Researcher: The target is a CXXC motif containing zinc binding protein from Cyclophyllidea: MPLFDLLFSARLEGVRELLPSGEDFRWYIKVKCTNCMEEHENVVYVCALEQEPIKGSRGLTNLKLKCKFCGRENSADIVEGSVKAYHEEESEKMRPIVRFECRGLEPLTFSPRVGWRVVSSSNSATVFDDVDLGQGEWADYDEAGDQCVEIFDVTSEFCKVASAPHK

The starting design is a 64-residue minibinder: GITFKLRMDDGSIKEFTFLKLIQDGKTVYEVTERHKGEEIRYIVSEERKKEMYKMIIAELHAQQ

The predicted pose of the binder on its target:
């Protein structure tokens, strides 16, 4: 069962912390089926709160997706505890922010949208909720801290997680 | 750079883009305004950029 890290980078100015906030956060991704190698036409999303039973299994999955070309039922799950905030010290560096377990799917791209939380770097630690990164950038003004808060150059990529040696 | 999009009273969209530059060792911002196919560019101080952010963001919040 392959695991994939979503590596994320952004340039942060006036921002202490950027977090994919809450179990209702939607991870919008494009995927392909690994059985027939066809890309799924539409962007789909994985959400920790959304769970469906897997046919022939006692388990649940966050995303169940039947391939329109070969008919195989594929799935993706958020690995518990894998969601991480992106901090000012990490600005402009690629860092893993979530891990997916994929069965029959290969994630190709991530499209950030709404649901992000931003904490200002000011002493007031002003919080902005439901931030939209859909244009790869975002800005606001921290009134309490009297400073601009800005996010630029949002980029990401999936990285397949190497298996640990059998030692 | 950061781009803001404001709806004007006539329904048209005006865009402001802020680009951080270093000019003679000091931080300044190049502002590009785009409206109705026209483009204007100018330089502002860091203080003026903050003032512009305050006004633009207040208007964006009012338009929500």
């Amino acid at each position: 069962m392959p695991l994939f890290d979503l590596l994320f980078s952004a340039r942060l100015e006036g921002v202490r912390e950027l977090l994919p906030s809450g179990e209702d956060f939607r991870w919008y991704i494009k995927v392909k089926c690994t059985n027939c190698m066809e890309e799924h036409e539409n962007v789909v999303y994985v959400c920790a709160l959304e769970q469906e039973p897997i046919k022939g299994s006692r388990g649940l999955t966050n995303l169940k997706l039947k391939c329109k070309f070969c008919g195989r039922e594929n799935s993706a799950d958020i690995v518990e505890g894998s969601v991480k905030a992106y901090h000012e010290e990490e600005s402009e560096k690629m860092r893993p922010i979530v891990r997916f377990e994929c069965r029959g799917l290969e994630p190709l791209t991530f499209s950030p949208r709404v649901g992000w939380r931003v904490v200002s770097s000011s002493n007031s630690a002003t919080v902005f909720d439901d931030v939209d990164l859909g244009q790869g950038e975002w800005a606001d003004y921290d009134e309490a801290g009297d400073q601009c808060v800005e996010i630029f150059d949002v980029t990401s990529e999936f990285c397949k997680v190497a298996s640990a040696p059998h030692k | 750079g950061i781009t803001f999009k404001l709806r004007m009273d006539d329904g048209s969209i005006k865009e402001f883009t802020f680009l951080k530059l270093i000019q003679d060792g000091k931080t300044v911002y190049e502002v590009t305004e785009r409206h109705k196919g026209e483009e204007i560019r100018y330089i502002v101080s860091e203080e003026r950029k903050k003032e512009m952010y305050k006004m633009i963001i207040a208007e964006l919040h009012a338009q929500q």

Where do they meet?

Modeller: Mainly on the target's strands, where acidic E137, D140, D146 and E150 lie among A139, Y141, C148 and F152. The binder's first strand brings I2, T3 and F4 to the stretch around E137 and A139. Its helix lays K49, K50, Y53, K54 and I57 across the neighbouring surface, and its K20 pairs with target E13. All structures and outcomes here are computed predictions, not laboratory measurements.

Researcher: Is predicted binding better after G1M, I2L and E59M together?

Modeller: No, it's worse. In the first strand, L2 keeps the contacts of I2 with target E137, A139 and F152 and adds E150. M1 only grazes the target, as glycine does, and helix position 59 makes no lasting contact. The contacts don't explain the decline, and no single mutation can be blamed.

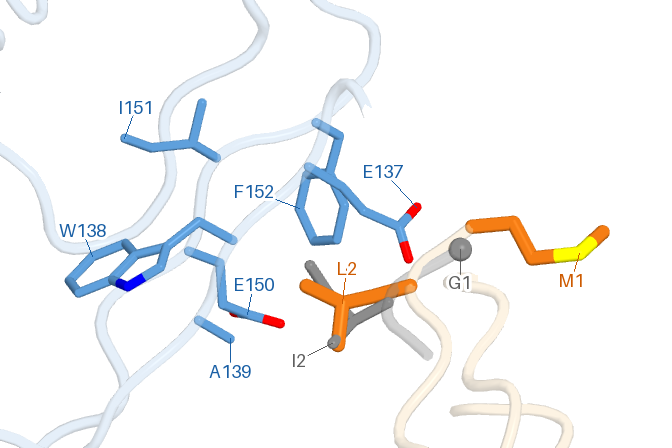
I2L and G1M near target E137, A139, E150 and F152, with old side chains gray, new ones orange and target residues blue. The close-ups each come from a single predicted structure, whose polar contacts are dashed; the description keeps to bonds found in a majority of the models.

Researcher: Describe the change in predicted affinity from F4E with H61G.

Modeller: It falls sharply, and the mutant has no reliable pose. In the parent, F4 rests on target A139 and H61 brushes D140. A carboxylate may suit that nonpolar contact poorly, while glycine may loosen the helix; either could be responsible.

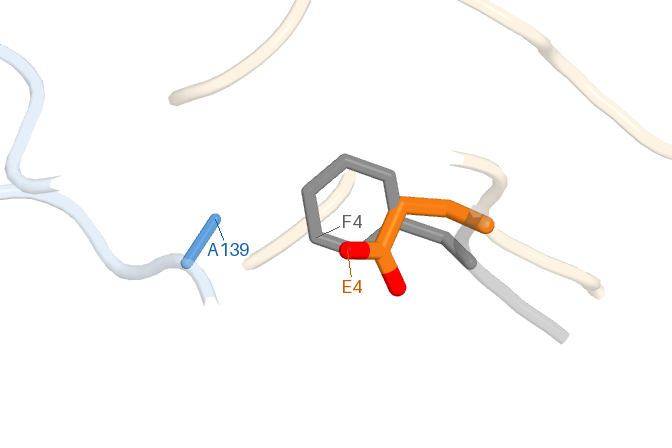
F4E beside target A139.

Researcher: I need a binder at least as good as the parent. Does K50T clear that bar?

Modeller: No, it's predicted to fall short. From the helix, K50 lies against target Y141, D146 and C148 and forms a salt bridge with D146. Threonine keeps Y141 and C148 but loses D146, which suggests that lysine's reach and charge are useful here.

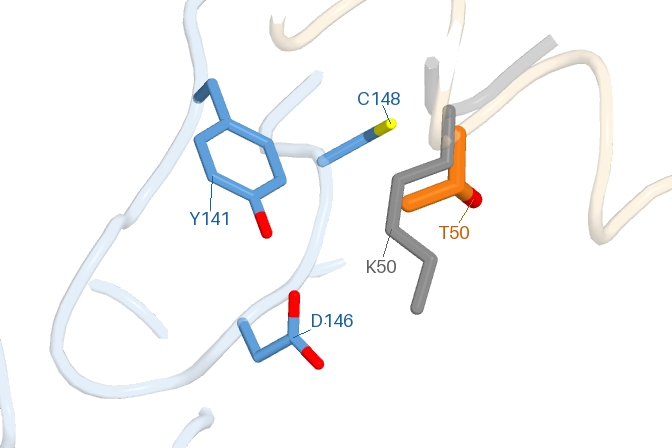
K50T with target Y141, D146 and C148.

Researcher: Does Y53F make the modelled association less stable?

Modeller: No, more stable. The ring still sits on target C148 and E150, although the hydrogen bond to E150 goes with the hydroxyl. Perhaps that bond doesn't repay the cost of taking the hydroxyl out of water. Binder K20 also comes near the like-charged target R11, which hardly explains a gain. This mutant becomes the parent.

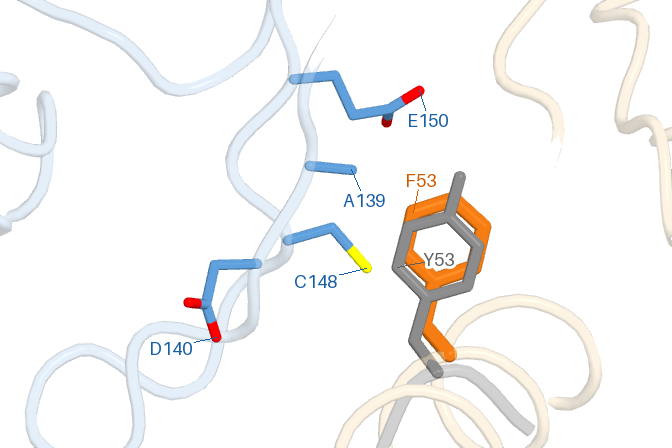
Y53F among target A139, D140, C148 and E150.

Researcher: Is the target expected to be bound less tightly after E38K?

Modeller: No, about equally tightly. Position 38, in the binder's fourth strand, has no consistent target contact with either charge. Binder K54 gains a salt bridge to target D146, without evident benefit. The parent stays.

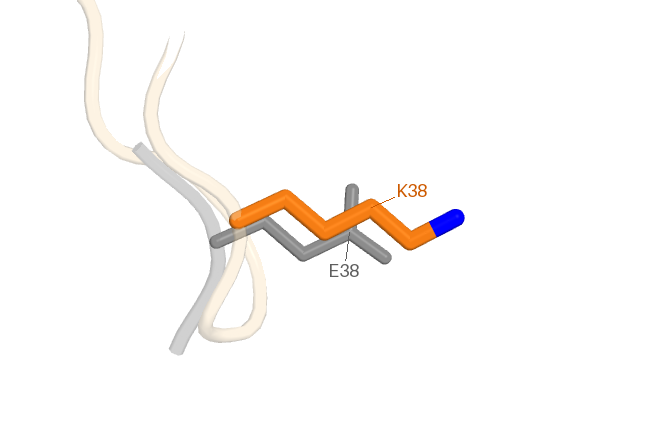
E38K, with no target residue near enough to draw.

Researcher: Is predicted binding better after K54V?

Modeller: No, far worse, with no dependable placement on the target. K54 lies against target Y141, and lysine's long hydrocarbon stem suits an aromatic ring. Valine probably lacks the reach, and it also removes a positive charge near an acidic surface.

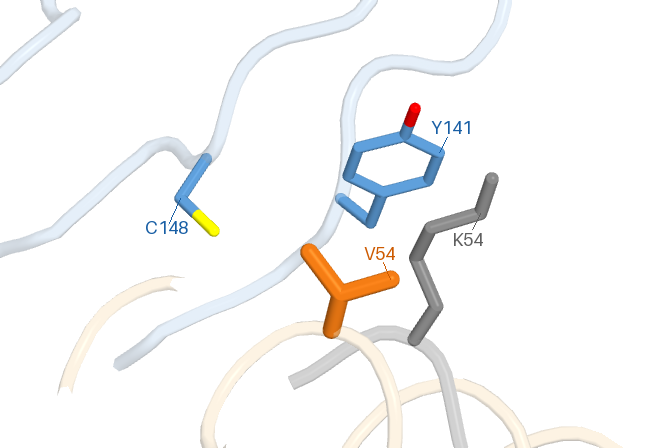
K54V near target Y141 and C148.

Researcher: What does I57W do to predicted affinity?

Modeller: It drops steeply. Helix residue I57 fits against target D140 and Y141, whereas tryptophan touches Y141 and E143. The first strand changes too: binder I2 trades target E150 for W138, and T3 loses its backbone hydrogen bond to E137. I infer that the large ring disturbs how helix and strand sit together on the target.

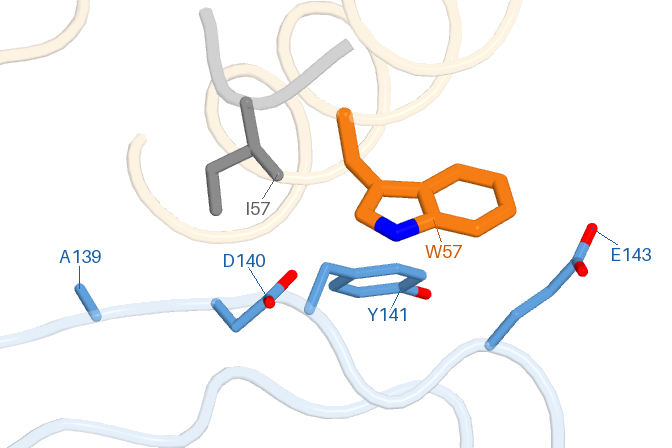
I57W with target A139, D140, Y141 and E143.

Researcher: Does I2Y at least match the parent?

Modeller: No, it's predicted to fall far short. Tyrosine retains target E137, A139 and F152 but exchanges E150 for W138. Again the backbone bond from binder T3 to E137 disappears, so the ring may be pushing the strand out of place. Binder K20 leaves target R11, but that doesn't rescue the mutant.

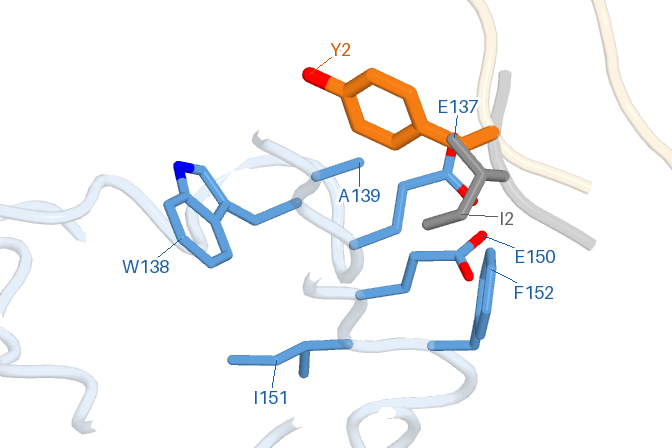
I2Y among target E137, W138, A139, E150 and F152.

Researcher: Do K49R and I57L together destabilize the modelled association?

Modeller: Yes, greatly, and the binder shifts. R49 keeps the salt bridge to target E150 but swaps C148 for F152 and approaches positively charged R11. L57 holds D140 while moving from Y141 to A139. Binder I2 loses E150 and F152, and T3 loses its bond to E137. New links, including I2 to E137 by the backbone and K20 to target D153, don't compensate. Both mutations look conservative, and their effects can't be separated.

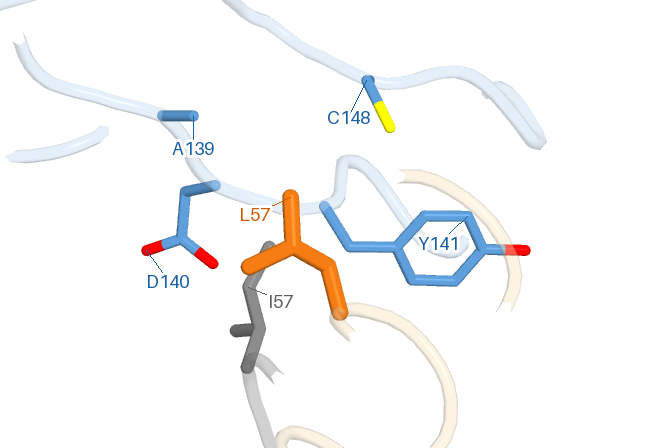
I57L near target A139, D140, Y141 and C148.

Researcher: Will F4V with K54L loosen the predicted hold on the target?

Modeller: Yes, severely; no trustworthy pose emerges. The mutations replace the ring on target A139 and the lysine on Y141. The result echoes K54V, hinting that a greasy side chain alone won't serve at 54, but F4V could contribute.

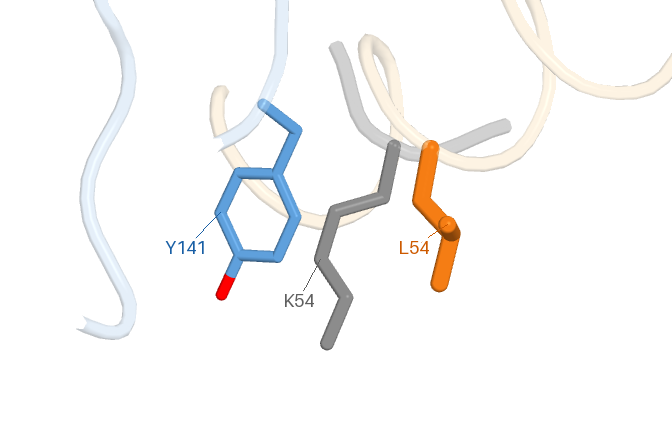
K54L beside target Y141.

Researcher: Is predicted binding better with F4M, F53R and I57M?

Modeller: No, much worse, and the binder's position is uncertain. The parent uses these residues against target A139, C148, E150, D140 and Y141. Flexible chains may reproduce those shapes poorly, even though arginine could in principle pair with E150. None is tested alone.

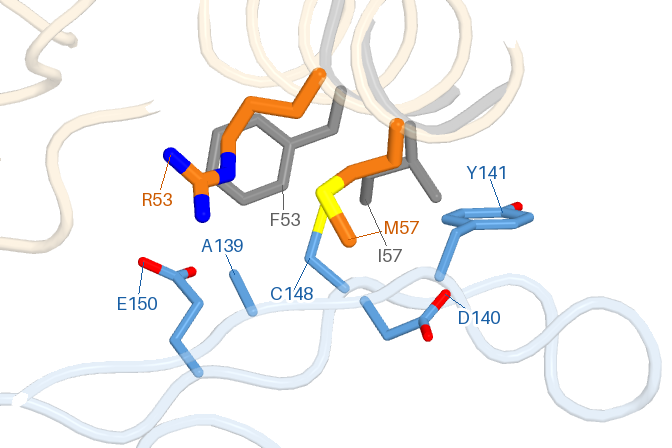
I57M and F53R laid onto the parent's pose, near target D140, Y141, C148 and E150.

Researcher: Describe the predicted affinity after I2T, K20Y and K49R.

Modeller: It falls a long way, with no credible pose. Threonine offers less nonpolar surface than I2 presents to target A139 and F152, tyrosine cannot replace the salt bridge from K20 to target E13, and arginine changes the partner of E150. Any of these might matter.

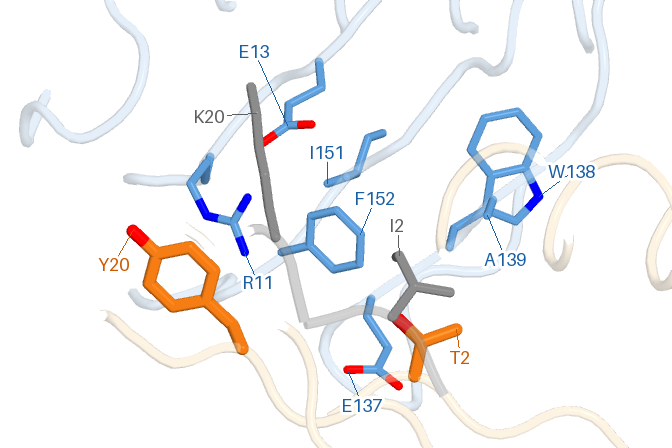
I2T and K20Y with target R11, E13, E137, A139 and F152.

Researcher: Does a mutant with I2L, F53R and I57W reach the parent's standard?

Modeller: No, it's predicted to miss badly, and it doesn't settle into a clear pose. The strand contact by target F152 and the helix contacts by C148 and Y141 are all altered. I57W is very damaging alone, so this says little about the other mutations.

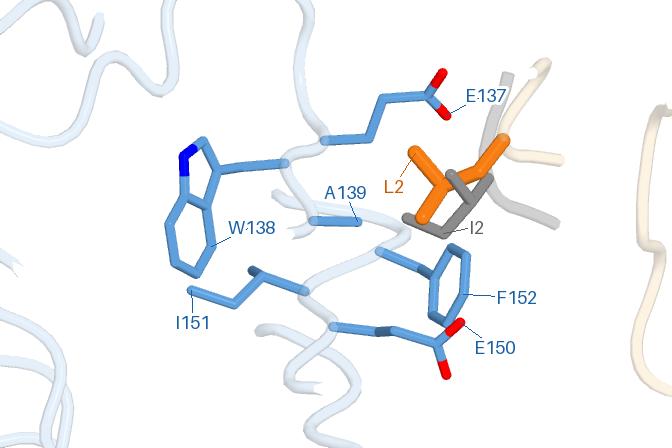
I2L near target E137, A139, E150 and F152.

Researcher: Does G1Y make the computed association less stable?

Modeller: Yes, much less. At the binder's tip, tyrosine only skims target E137 and F152, like glycine, and also brushes D153. Binder K49 loses its contact with target C148. These small changes don't account for so large a loss.

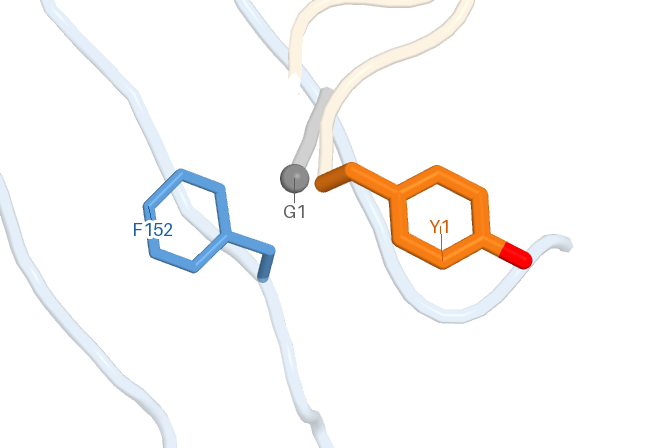
G1Y beside target F152.

Researcher: Is the target predicted to be held less tightly after T3I?

Modeller: Yes, far less tightly. Yet the backbone hydrogen bond to target E137 survives, so the contacts offer no explanation. Threonine's small, polar side chain may matter to the strand itself.

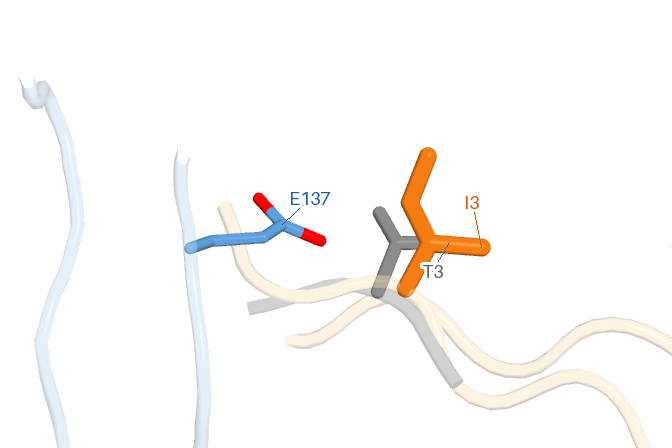
T3I beside target E137.

Researcher: Is predicted binding better after L19E with M52I?

Modeller: Better, yes. Neither position 19 in the second strand nor 52 in the helix touches the target consistently, before or after. However, binder F53 now also contacts target A139, D140 and Y141. The pair may seat the helix more closely, though neither can be credited alone. Both go into the new parent.

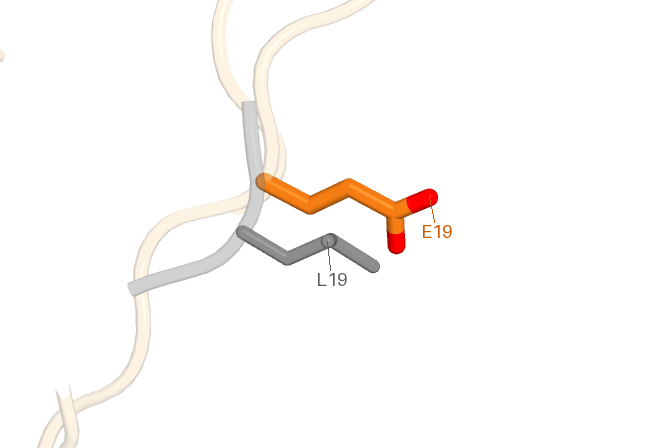
L19E, with no target residue within drawing range.

Researcher: How does predicted affinity respond to K5R, I52M and F53W?

Modeller: It falls heavily. Positions 5 and 52 stay clear of the target. W53 keeps target A139, C148 and E150 but loses D140 and Y141, and binder I57 loses its contact with A139. Tryptophan may be too bulky here, but the mutant also undoes M52I, so the cause is uncertain.

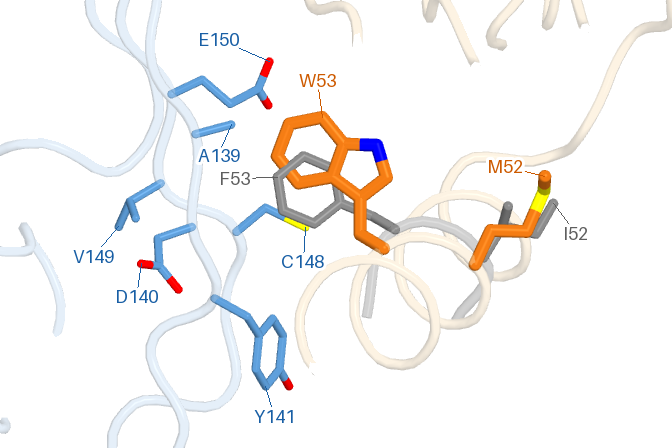
F53W and I52M near target A139, D140, Y141, C148 and E150.

Researcher: Is K54N at least as good as the parent?

Modeller: No, it's predicted to be far behind, without a reliable pose. Polar asparagine fails like nonpolar valine, and like leucine alongside F4V. All are shorter than lysine and uncharged, so length over target Y141, positive charge or both probably matter.

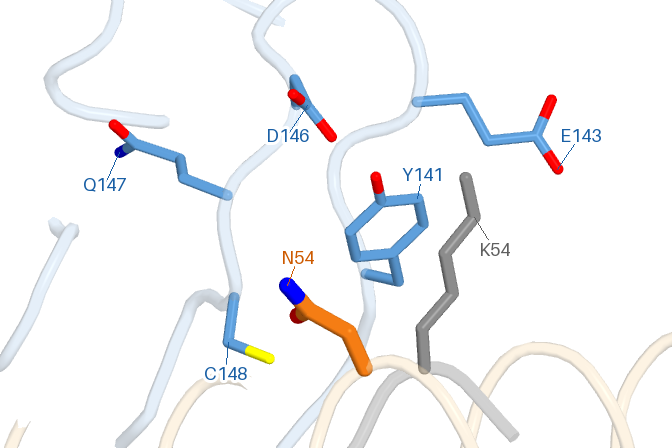
K54N with target Y141, E143, D146 and C148.

Researcher: Do F4L, R7K and F53H make the modelled association less stable?

Modeller: No, it becomes more stable. H53 gives up the ring's packing on target A139, D140 and Y141 but stays on C148 and E150, and it hydrogen bonds to E150 and the backbone of D140. A compact polar ring may place such bonds better than tyrosine does. L4 only grazes A139, and position 7 stays off the target. Binder K49 loses C148 and I57 loses A139. Histidine is a plausible contributor, but it isn't isolated, and all three mutations are kept.

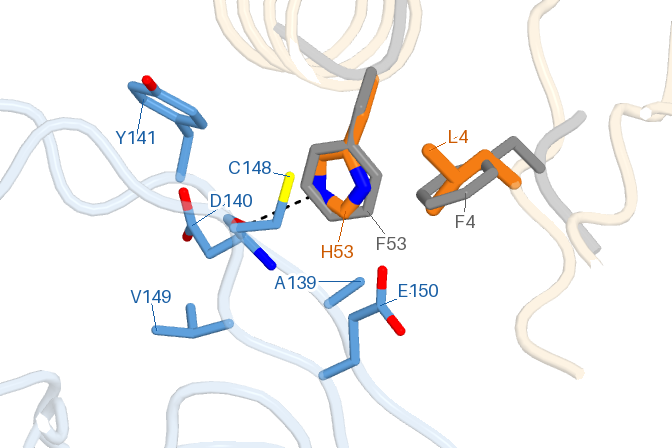
F53H and F4L with target A139, D140, Y141, C148 and E150.

Researcher: Which design is best overall?

Modeller: That last mutant, which differs from the start by F4L, R7K, L19E, M52I and Y53H. It is predicted to bind far better than the starting design, with a confidently modelled interface: GITLKLKMDDGSIKEFTFEKLIQDGKTVYEVTERHKGEEIRYIVSEERKKEIHKMIIAELHAQQ

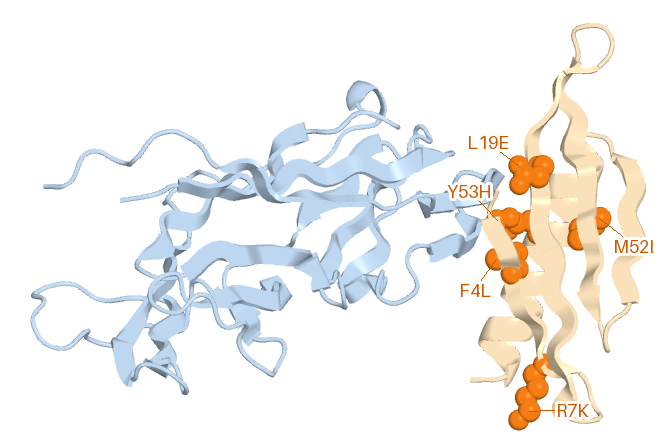
The whole final complex, with the target pale blue, the binder pale orange and side chains that differ from the start as orange spheres.

Researcher: What does this target want from a binder?

Modeller: The predictions favor a strand and a helix that combine close packing with partners for the target's acidic groups. In the strand, they favor isoleucine at 2 against target A139 and F152, and threonine at 3, whose backbone bonds to E137. On the helix, they favor a modest ring at 53 over C148 and E150, histidine in the best design, and isoleucine at 57 against D140 and Y141.

Lysines surround this packing: binder K50 pairs with target D146, and K54 lies on Y141 and reaches E143 in the final model. Binder K20 pairs with target E13, K49 with E150, and H61 hydrogen bonds to D140, though these three are never tested singly.

The predictions argue against large aromatics at 1, 2 and 57, isoleucine at 3, and shorter, uncharged residues at 50 and 54. Arginine at 49 or 53 and tryptophan at 53 are suspect, but appear only in combinations. Positions away from the target also deserve attention, since the predictions favor binder E19 and I52 as a pair.